Side-chain recognition in an antibody Fv against glycine cleavage system H protein

The starting design is an antibody Fv modelled against a largely helical face of glycine cleavage system H protein. Its heavy chain (HC) covers the target's C-terminal helix and nearby N-terminal residues, while its light chain (LC) lies over an adjoining acidic patch. All structures and binding effects described here are predicted by computation, and none has been measured.

Target: MAKAITELIFRDDLFYSDKHTWAKIEGEFVKIGITDFAQDQLGEILFVELPAVGDTYKKNDTFGQAESAKSVSQLYMPLSGSIVEINNLIEDSAEYVNEEPYDKGWMIVVEYSDSDEIEGLLSKLEYRQQIIAVSA

Starting design: VH: EVQLVQSGAEVKKPGSSVKVSCKASGGIFSNYAFSWVRQAPGQGLEWMGVIEFLFDDTNYAQKFQGRVTITADESTSTAYMELSSLRSEDTAVYYCARHSNDYESIAYWGQGTLVTVSS VL: NFMLTQPHSVSESPGKTVTISCTRSSGSIGISKVQWYQQRPGSAPTTVIYENNKRFSGVPDRFSGSIDSSSNSASLTISGLKTEDEADYYCQSLDNLLDVLVFGGGTKLTVL

Co-folded model of the target and the binder:
């Protein structure tokens, strides 16, 4: 990691997955991207492949991929649902995923189909403890 | 291996404050979250709050918000819980507890500290 | 947030099996992980079961944990009861919305 663990950003208003995605729940919709930890692990992101609006996924399905100089990483659904919006900005400016992973670097908006899956997501403290443990 | 050793029993008057210490040994203190849990005489366990040491980040049970302060000192591997505006119902044994790596469970418990609040 | 409800007391004879229930008031028990703690009289609690059914180091295999989705409950089962098992038992889960640990009310186990 280029960042020390204490330099990583974790947001209070989000839930997290063990696949390093974040989820912002806004009513019937969820905004999704990758965490500051994930973008730091990947390094400079060159290209992001996003799904089509209208596509439907189950939790843990791959919805896209991010390509860096090091590798290509699959992007996993934190919740089941249908794609209602994609971030066209990051198709041309993938560096926003590195620079602002929680803001301009968002990837998809999903109309989630199973609200019980929210209880299976990690809180900030749960996720952060898992990152501390694997980095120790 | 891992031990949590708490400060000794205290007798306090209503309206005062108490600060209980919890010294950890046998592991890397800064890698873990620490909770405080109390138990009034004859009653069950009541969670008060947690500190994630590395980030100096705390979360308190709503009941104690504004009265409890949880802190930690890396140099001494010691967590602290301070409870202010003490009342008789705060008479309890106060436990510190180190969470497991997944945060959701407690792996190790301190021996407990009796705090008695009487006039 | 949710509550965890336990019976106030249970009793059983040495050598027999007892089950202590832990019922979650709202949301699915099966999504969160349930822990169990033992507290002998005059002592601090110790961890017996974590992650629903995993025994903590040094805990005898006569202690087991389980989840029942249909009753929305967790159970601690102690077989081959011994007098040393006489203790209070607490279940616990995380409320991931509030980042708080939720404890059940506790169950006093008497071994007669």
């Amino acid at each position: 990691m280029a960042k020390a663990i204490t330099e990583l950003i974790f947001r209070d208003d989000l839930f997290y997955s063990d696949k390093h995605t974040w989820a912002k729940i806004e009513g019937e919709f969820v905004k999704i991207g990758i965490t500051d930890f994930a973008q730091d692990q990947l390094g400079e992101i060159l290209f992001v492949e996003l799904p089509a609006v209208g596509d439907t996924y189950k939790k843990n399905d791959t919805f896209g991929q991010a390509e860096s100089a090091k590798s290509v990483s699959q992007l996993y659904m934190p919740l089941s649902g249908s794609i209602v919006e994609i971030n066209n900005l990051i198709e041309d400016s993938a560096e926003y995923v590195n620079e602002e992973p929680y803001d301009k670097g968002w990837m998809i908006v999903v109309e989630y189909s199973d609200s019980d899956e929210i209880e299976g997501l990690l809180s900030k403290l749960e996720y952060r403890q898992q990152i501390i443990a694997v980095s120790a | 291996e891992v031990q949590l050793v708490q400060s000794g029993a205290e007798v306090k008057k209503p309206g005062s404050s108490v600060k209980v210490s919890c010294k950890a040994s046998g592991g890397i203190f800064s890698n873990y979250a620490f909770s405080w849990v109390r138990q009034a005489p004859g009653q069950g366990l009541e969670w008060m709050g947690v500190i994630e040491f590395l980030f100096d980040d705390t979360n308190y049970a709503q009941k104690f918000q504004g009265r409890v302060t949880i802190t930690a000192d890396e140099s001494t591997s010691t967590a602290y819980m301070e409870l202010s505006s003490l009342r008789s119902e705060d008479t309890a044994v106060y436990y510190c507890a180190r969470h497991s790596n997944d945060y959701e469970s407690i792996a190790y418990w301190g021996q407990g500290t009796l705090v008695t609040v009487s006039s | 947030n949710f509550m965890l409800t336990q019976p106030h007391s249970v009793s059983e004879s040495p050598g027999k099996t007892v089950t202590i229930s832990c019922t979650r008031s709202s949301g699915s028990i099966g999504i969160s992980k349930v822990q169990w703690y033992q507290q002998r009289p005059g002592s601090a609690p110790t961890t017996v079961i974590y992650e629903n059914n995993k025994r903590f180091s040094g805990v005898p295999d006569r202690f087991s944990g389980s989840i029942d989705s249909s009753s929305n409950s967790a159970s601690l089962t102690i077989s081959g009861l011994k007098t040393e098992d006489e203790a209070d038992y607490y279940c616990q889960s995380l409320d991931n919305l509030l980042d708080v640990l939720v404890f059940g009310g506790g169950t006093k186990l008497t071994v007669l």

Numbering is sequential along each chain, and residues without an HC or LC label belong to the target. HC L54 and HC F55 rest against T6 and I132, HC E52 and HC D57 pair with R128, and HC Y103 lies across L125, E126 and Q129. LC I31 meets the acidic D116 and E119, LC L97 touches F15, and LC D99 hydrogen-bonds to S123. Each mutant is made from and compared with the template, the best design up to that point.

The mutant combining HC Y32K and LC I31L scores far below the starting design. The original tyrosine only grazes Q129, whereas the isoleucine lies against D116 and E119. The mutant cannot be placed reliably on the target, so its contacts are unknown and neither mutation can be singled out.

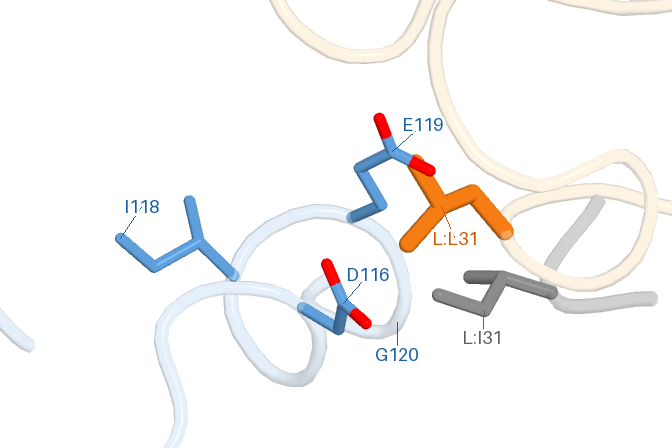
LC I31L is overlaid on the starting pose, with the old side chain in gray, the new one in orange and target D116, I118, E119 and G120 in blue. Each close-up shows one of several predicted models, with close polar atoms joined by dashes; the text goes by what most predictions agree on, which may be fewer bonds.

HC E52Q is predicted to bind much more tightly and becomes the template. The glutamate forms a salt bridge with R128. Glutamine instead hydrogen-bonds to R128, Q129 and the backbone of L125, and also touches I132. An amide can both donate and accept hydrogen bonds, which probably suits this site better than a carboxylate that only accepts them and is costly to remove from water.

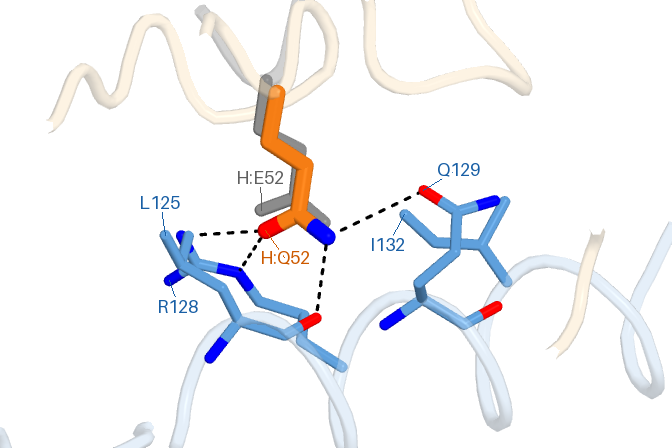
HC E52Q is shown with target L125, R128, Q129 and I132.

LC S32R is expected to enhance affinity greatly, and it too is carried forward. Serine makes no lasting contact, but arginine reaches the backbone of E119 and L121 with hydrogen bonds and forms a salt bridge with E126. Neighbouring LC I31 also gains contact with G120. Length and positive charge together appear to fit this acidic surface.

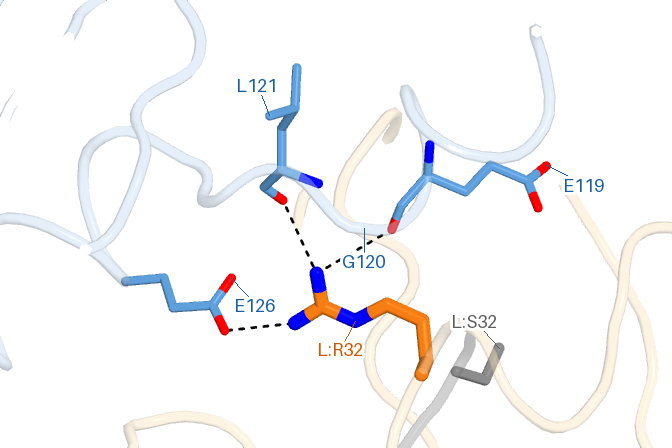
LC S32R is shown with target E119, G120, L121 and E126.

HC D57S scores far below the template. Aspartate forms salt bridges with K124 and R128 and touches L125, while serine offers only a hydrogen bond to R128. The mutation removes a negative charge near D12, but that relief seems small beside the loss of charge pairing.

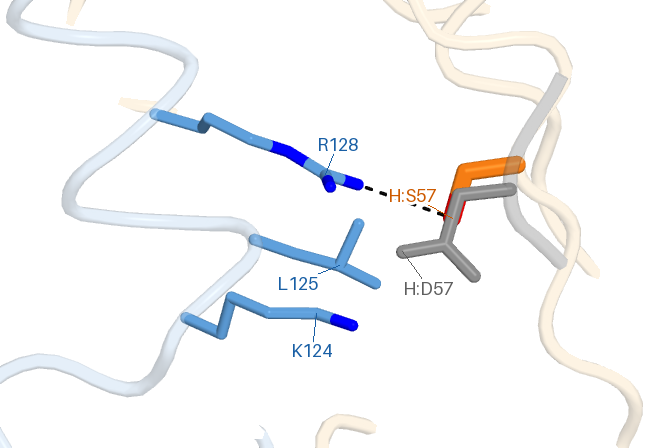
HC D57S is shown with target K124, L125 and R128.

With HC V50I and HC F55Y, the Fv is predicted to bind more weakly. Either side chain at HC position 50 only brushes L125. The phenylalanine nestles among I5, T6, F10, R128 and I132, whereas tyrosine hydrogen-bonds to the I5 backbone and no longer packs against I5 or F10. A hydroxyl may be unwelcome in this mostly nonpolar pocket, although the two mutations are not tested separately.

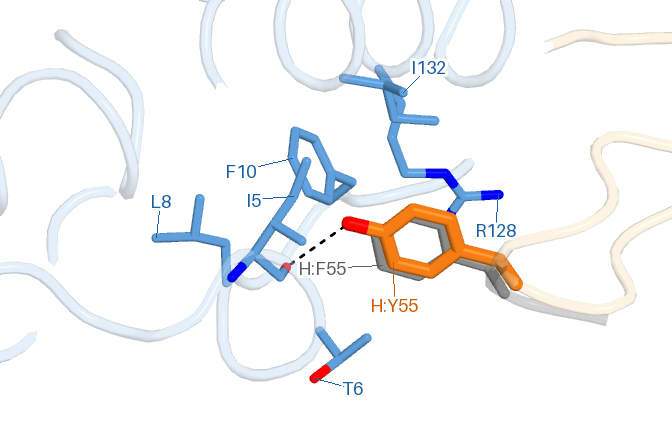
HC F55Y is shown among target I5, T6, L8, F10, R128 and I132.

Pairing HC A33T with HC Y103W is expected to reduce affinity sharply. Threonine turns a glancing contact with Q129 into a hydrogen bond, and tryptophan covers L125, E126 and Q129 as tyrosine does, so the local contacts do not explain the result. Elsewhere, HC Q52 parts from I132, HC F55 from T6 and LC I31 from G120, suggesting that the added bulk shifts the Fv.

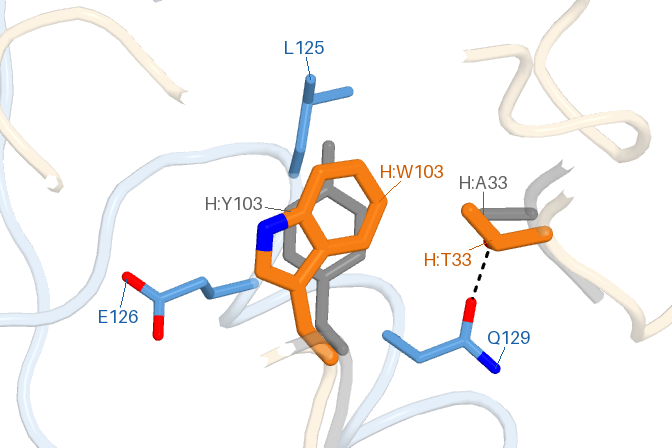
HC A33T and HC Y103W are shown with target L125, E126 and Q129.

The LC D99L mutant is predicted to bind much more weakly. Aspartate hydrogen-bonds to S123, which the leucine side chain can only skim. Although LC R32 gains contact with E119, the heavy chain loses some packing against T6, L125 and I132. The polar link to S123 may therefore help to position the wider interface.

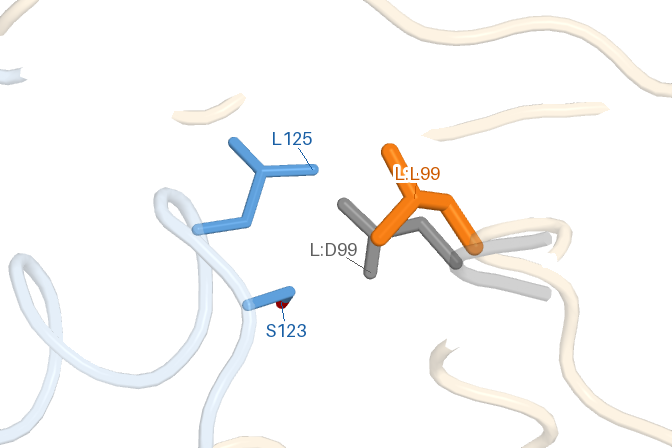
LC D99L is shown with target S123 and L125.

HC Y103I together with LC D99Y scores far below the template. Isoleucine still meets L125, E126 and Q129, while the new LC tyrosine gives up the S123 hydrogen bond and leans on L125. Contacts with T6, G120 and I132 are lost elsewhere. The result is consistent with a role for the S123 bond, but removal of the HC aromatic ring could also contribute.

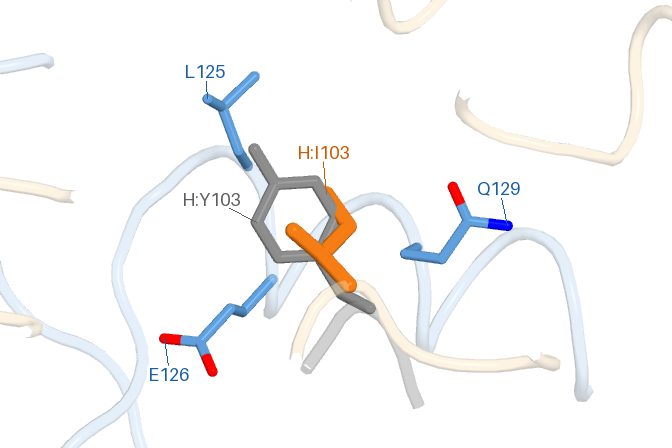
HC Y103I is shown with target L125, E126 and Q129.

The combination of HC F53P and LC L97I scores above the template, and both mutations are kept. Neither residue at HC position 53 makes a persistent target contact, and isoleucine sits against F15 as leucine does. The contacts leave the gain unexplained, since HC N31 actually loses its packing with I132 and LC N96 its hydrogen bond to the E119 backbone. Proline may stiffen its loop, or isoleucine may fit F15 more closely.

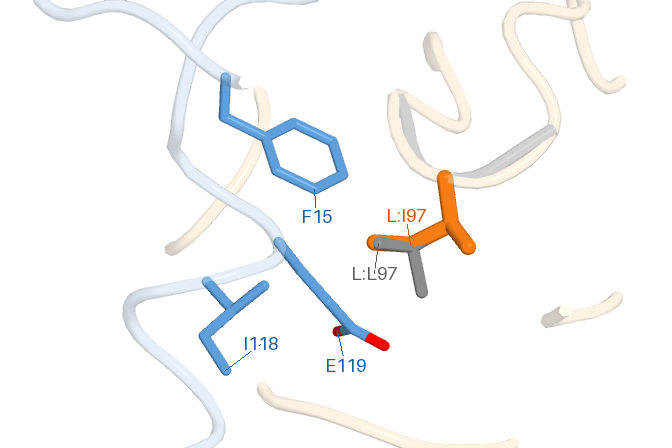
LC L97I is shown with target F15, I118 and E119.

Weaker binding is predicted for HC L54H with LC L94N. The HC leucine touches T6 and I132, and histidine keeps I132 but exchanges T6 for I5. The LC leucine rests against E126, which asparagine hardly reaches. HC Q52 and HC F55 also lose some packing. Both mutations put polar groups in place of nonpolar contact surface, and either could be responsible.

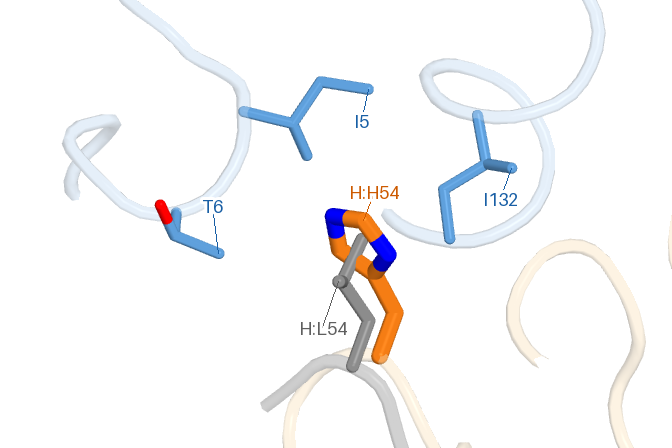
HC L54H is shown with target I5, T6 and I132.

LC R32N is expected to reduce affinity. The shorter, neutral asparagine only brushes E119, giving up arginine's salt bridge with E126 and its hydrogen bonds to the E119 and L121 backbone. New contacts nearby, including a hydrogen bond from LC S28 to D116, apparently fail to compensate. Polarity alone seems insufficient at this position.

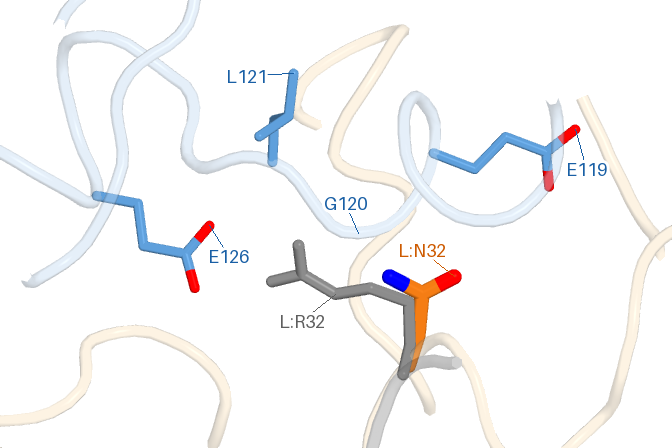
LC R32N is shown with target E119, G120, L121 and E126.

A mutant carrying HC F55V and LC R32H scores far below the template. Valine retains T6 and R128 but loses the ring's contacts with I5, F10 and I132. Histidine keeps a hydrogen bond to the E119 backbone but lacks arginine's links to L121 and E126. Shortening both side chains plausibly weakens separate parts of the interface, though the share of each is unknown.

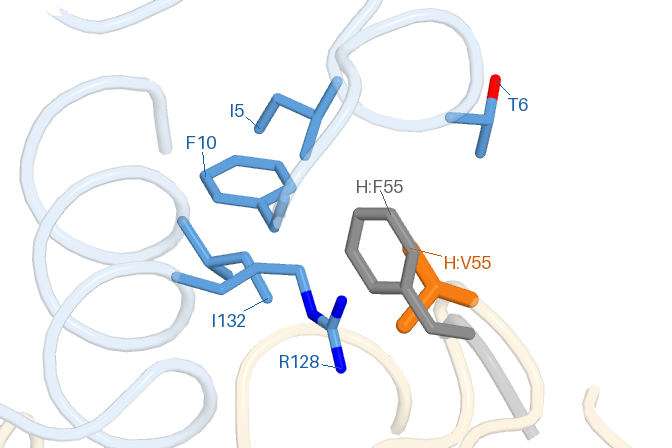
HC F55V is shown among target I5, T6, F10, R128 and I132.

HC Y103D on its own is predicted to bind far more weakly. Tyrosine spans L125, E126 and Q129, whereas aspartate holds no stable contact, and nearby HC N101 comes away from A133. Lost packing against the helix is the likely cause, perhaps compounded by bringing another negative charge toward E126.

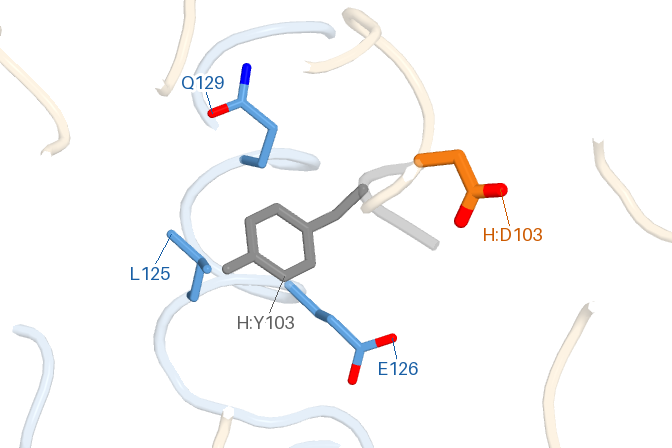
HC Y103D is shown with target L125, E126 and Q129.

A large reduction in affinity is expected from LC I31W with LC L94R. Tryptophan keeps isoleucine's contacts with D116 and E119 but loses G120. Arginine lies against E126 as leucine does, adding a salt bridge to it and a hydrogen bond to S123. These seemingly favorable contacts do not account for the outcome, which may reflect crowding or the cost of burying a charge.

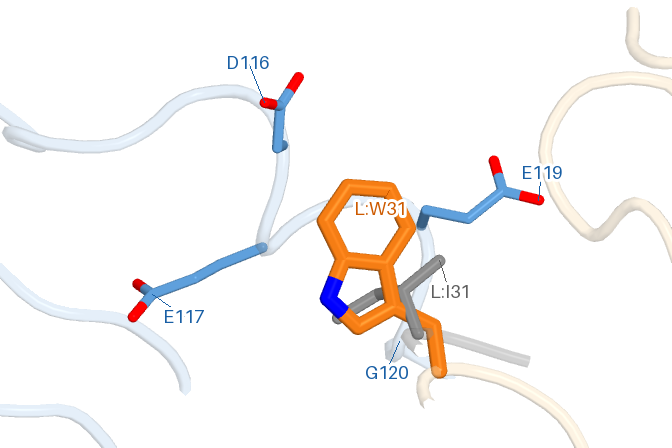
LC I31W is shown with target D116, E117, E119 and G120.

LC G27R scores about level with the template and is not retained. Glycine scarcely meets D116 and E119, while arginine forms salt bridges with both and hydrogen-bonds to S115. Such pairs may gain little in competition with water, or their benefit may be offset as LC I31 loses contact with G120.

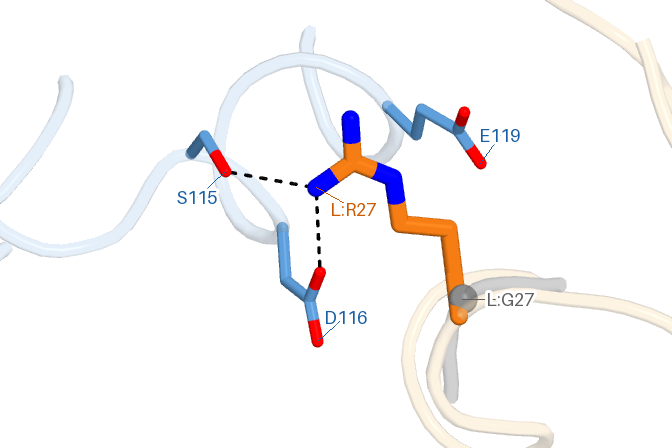
LC G27R is shown with target S115, D116 and E119.

The best design of the series carries HC E52Q, HC F53P, LC S32R and LC L97I. It scores far above the starting design, and its interface is modelled with confidence.

Final design: VH: EVQLVQSGAEVKKPGSSVKVSCKASGGIFSNYAFSWVRQAPGQGLEWMGVIQPLFDDTNYAQKFQGRVTITADESTSTAYMELSSLRSEDTAVYYCARHSNDYESIAYWGQGTLVTVSS VL: NFMLTQPHSVSESPGKTVTISCTRSSGSIGIRKVQWYQQRPGSAPTTVIYENNKRFSGVPDRFSGSIDSSSNSASLTISGLKTEDEADYYCQSLDNILDVLVFGGGTKLTVL

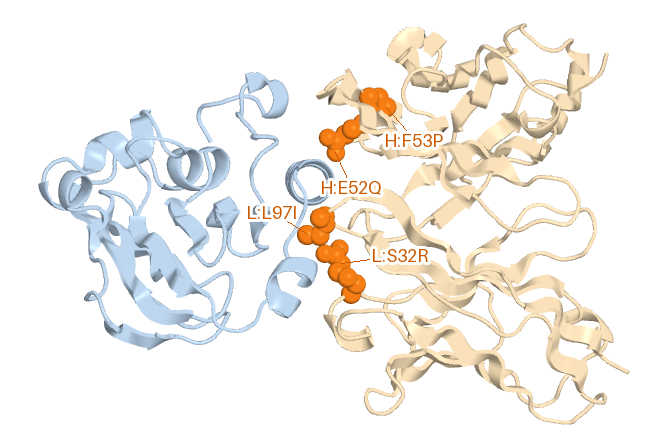
The final complex is shown with the target in pale blue, the Fv in pale orange and the side chains that differ from the start as orange spheres.

Along the target's C-terminal helix, the predictions favor a neutral amide at HC position 52 to hydrogen-bond with L125, R128 and Q129, an acid at HC position 57 to pair with K124 and R128, and tyrosine at HC position 103 to cover the helix surface. They also favor a long, positive side chain at LC position 32, reaching both E126 and the backbone of E119 and L121, and aspartate at LC position 99 as a partner for S123. Paired mutations give less direct support to phenylalanine in the pocket at HC position 55, to aliphatic residues at HC position 54 and LC positions 31 and 94, and to HC P53 together with LC I97.

The predictions argue against shortening the main contact side chains, replacing the partner of S123 with a nonpolar group, or putting an acid at HC position 103. Extra bulk at sites that are already packed also warrants caution, and a new salt bridge to the acidic patch does not by itself ensure tighter predicted binding.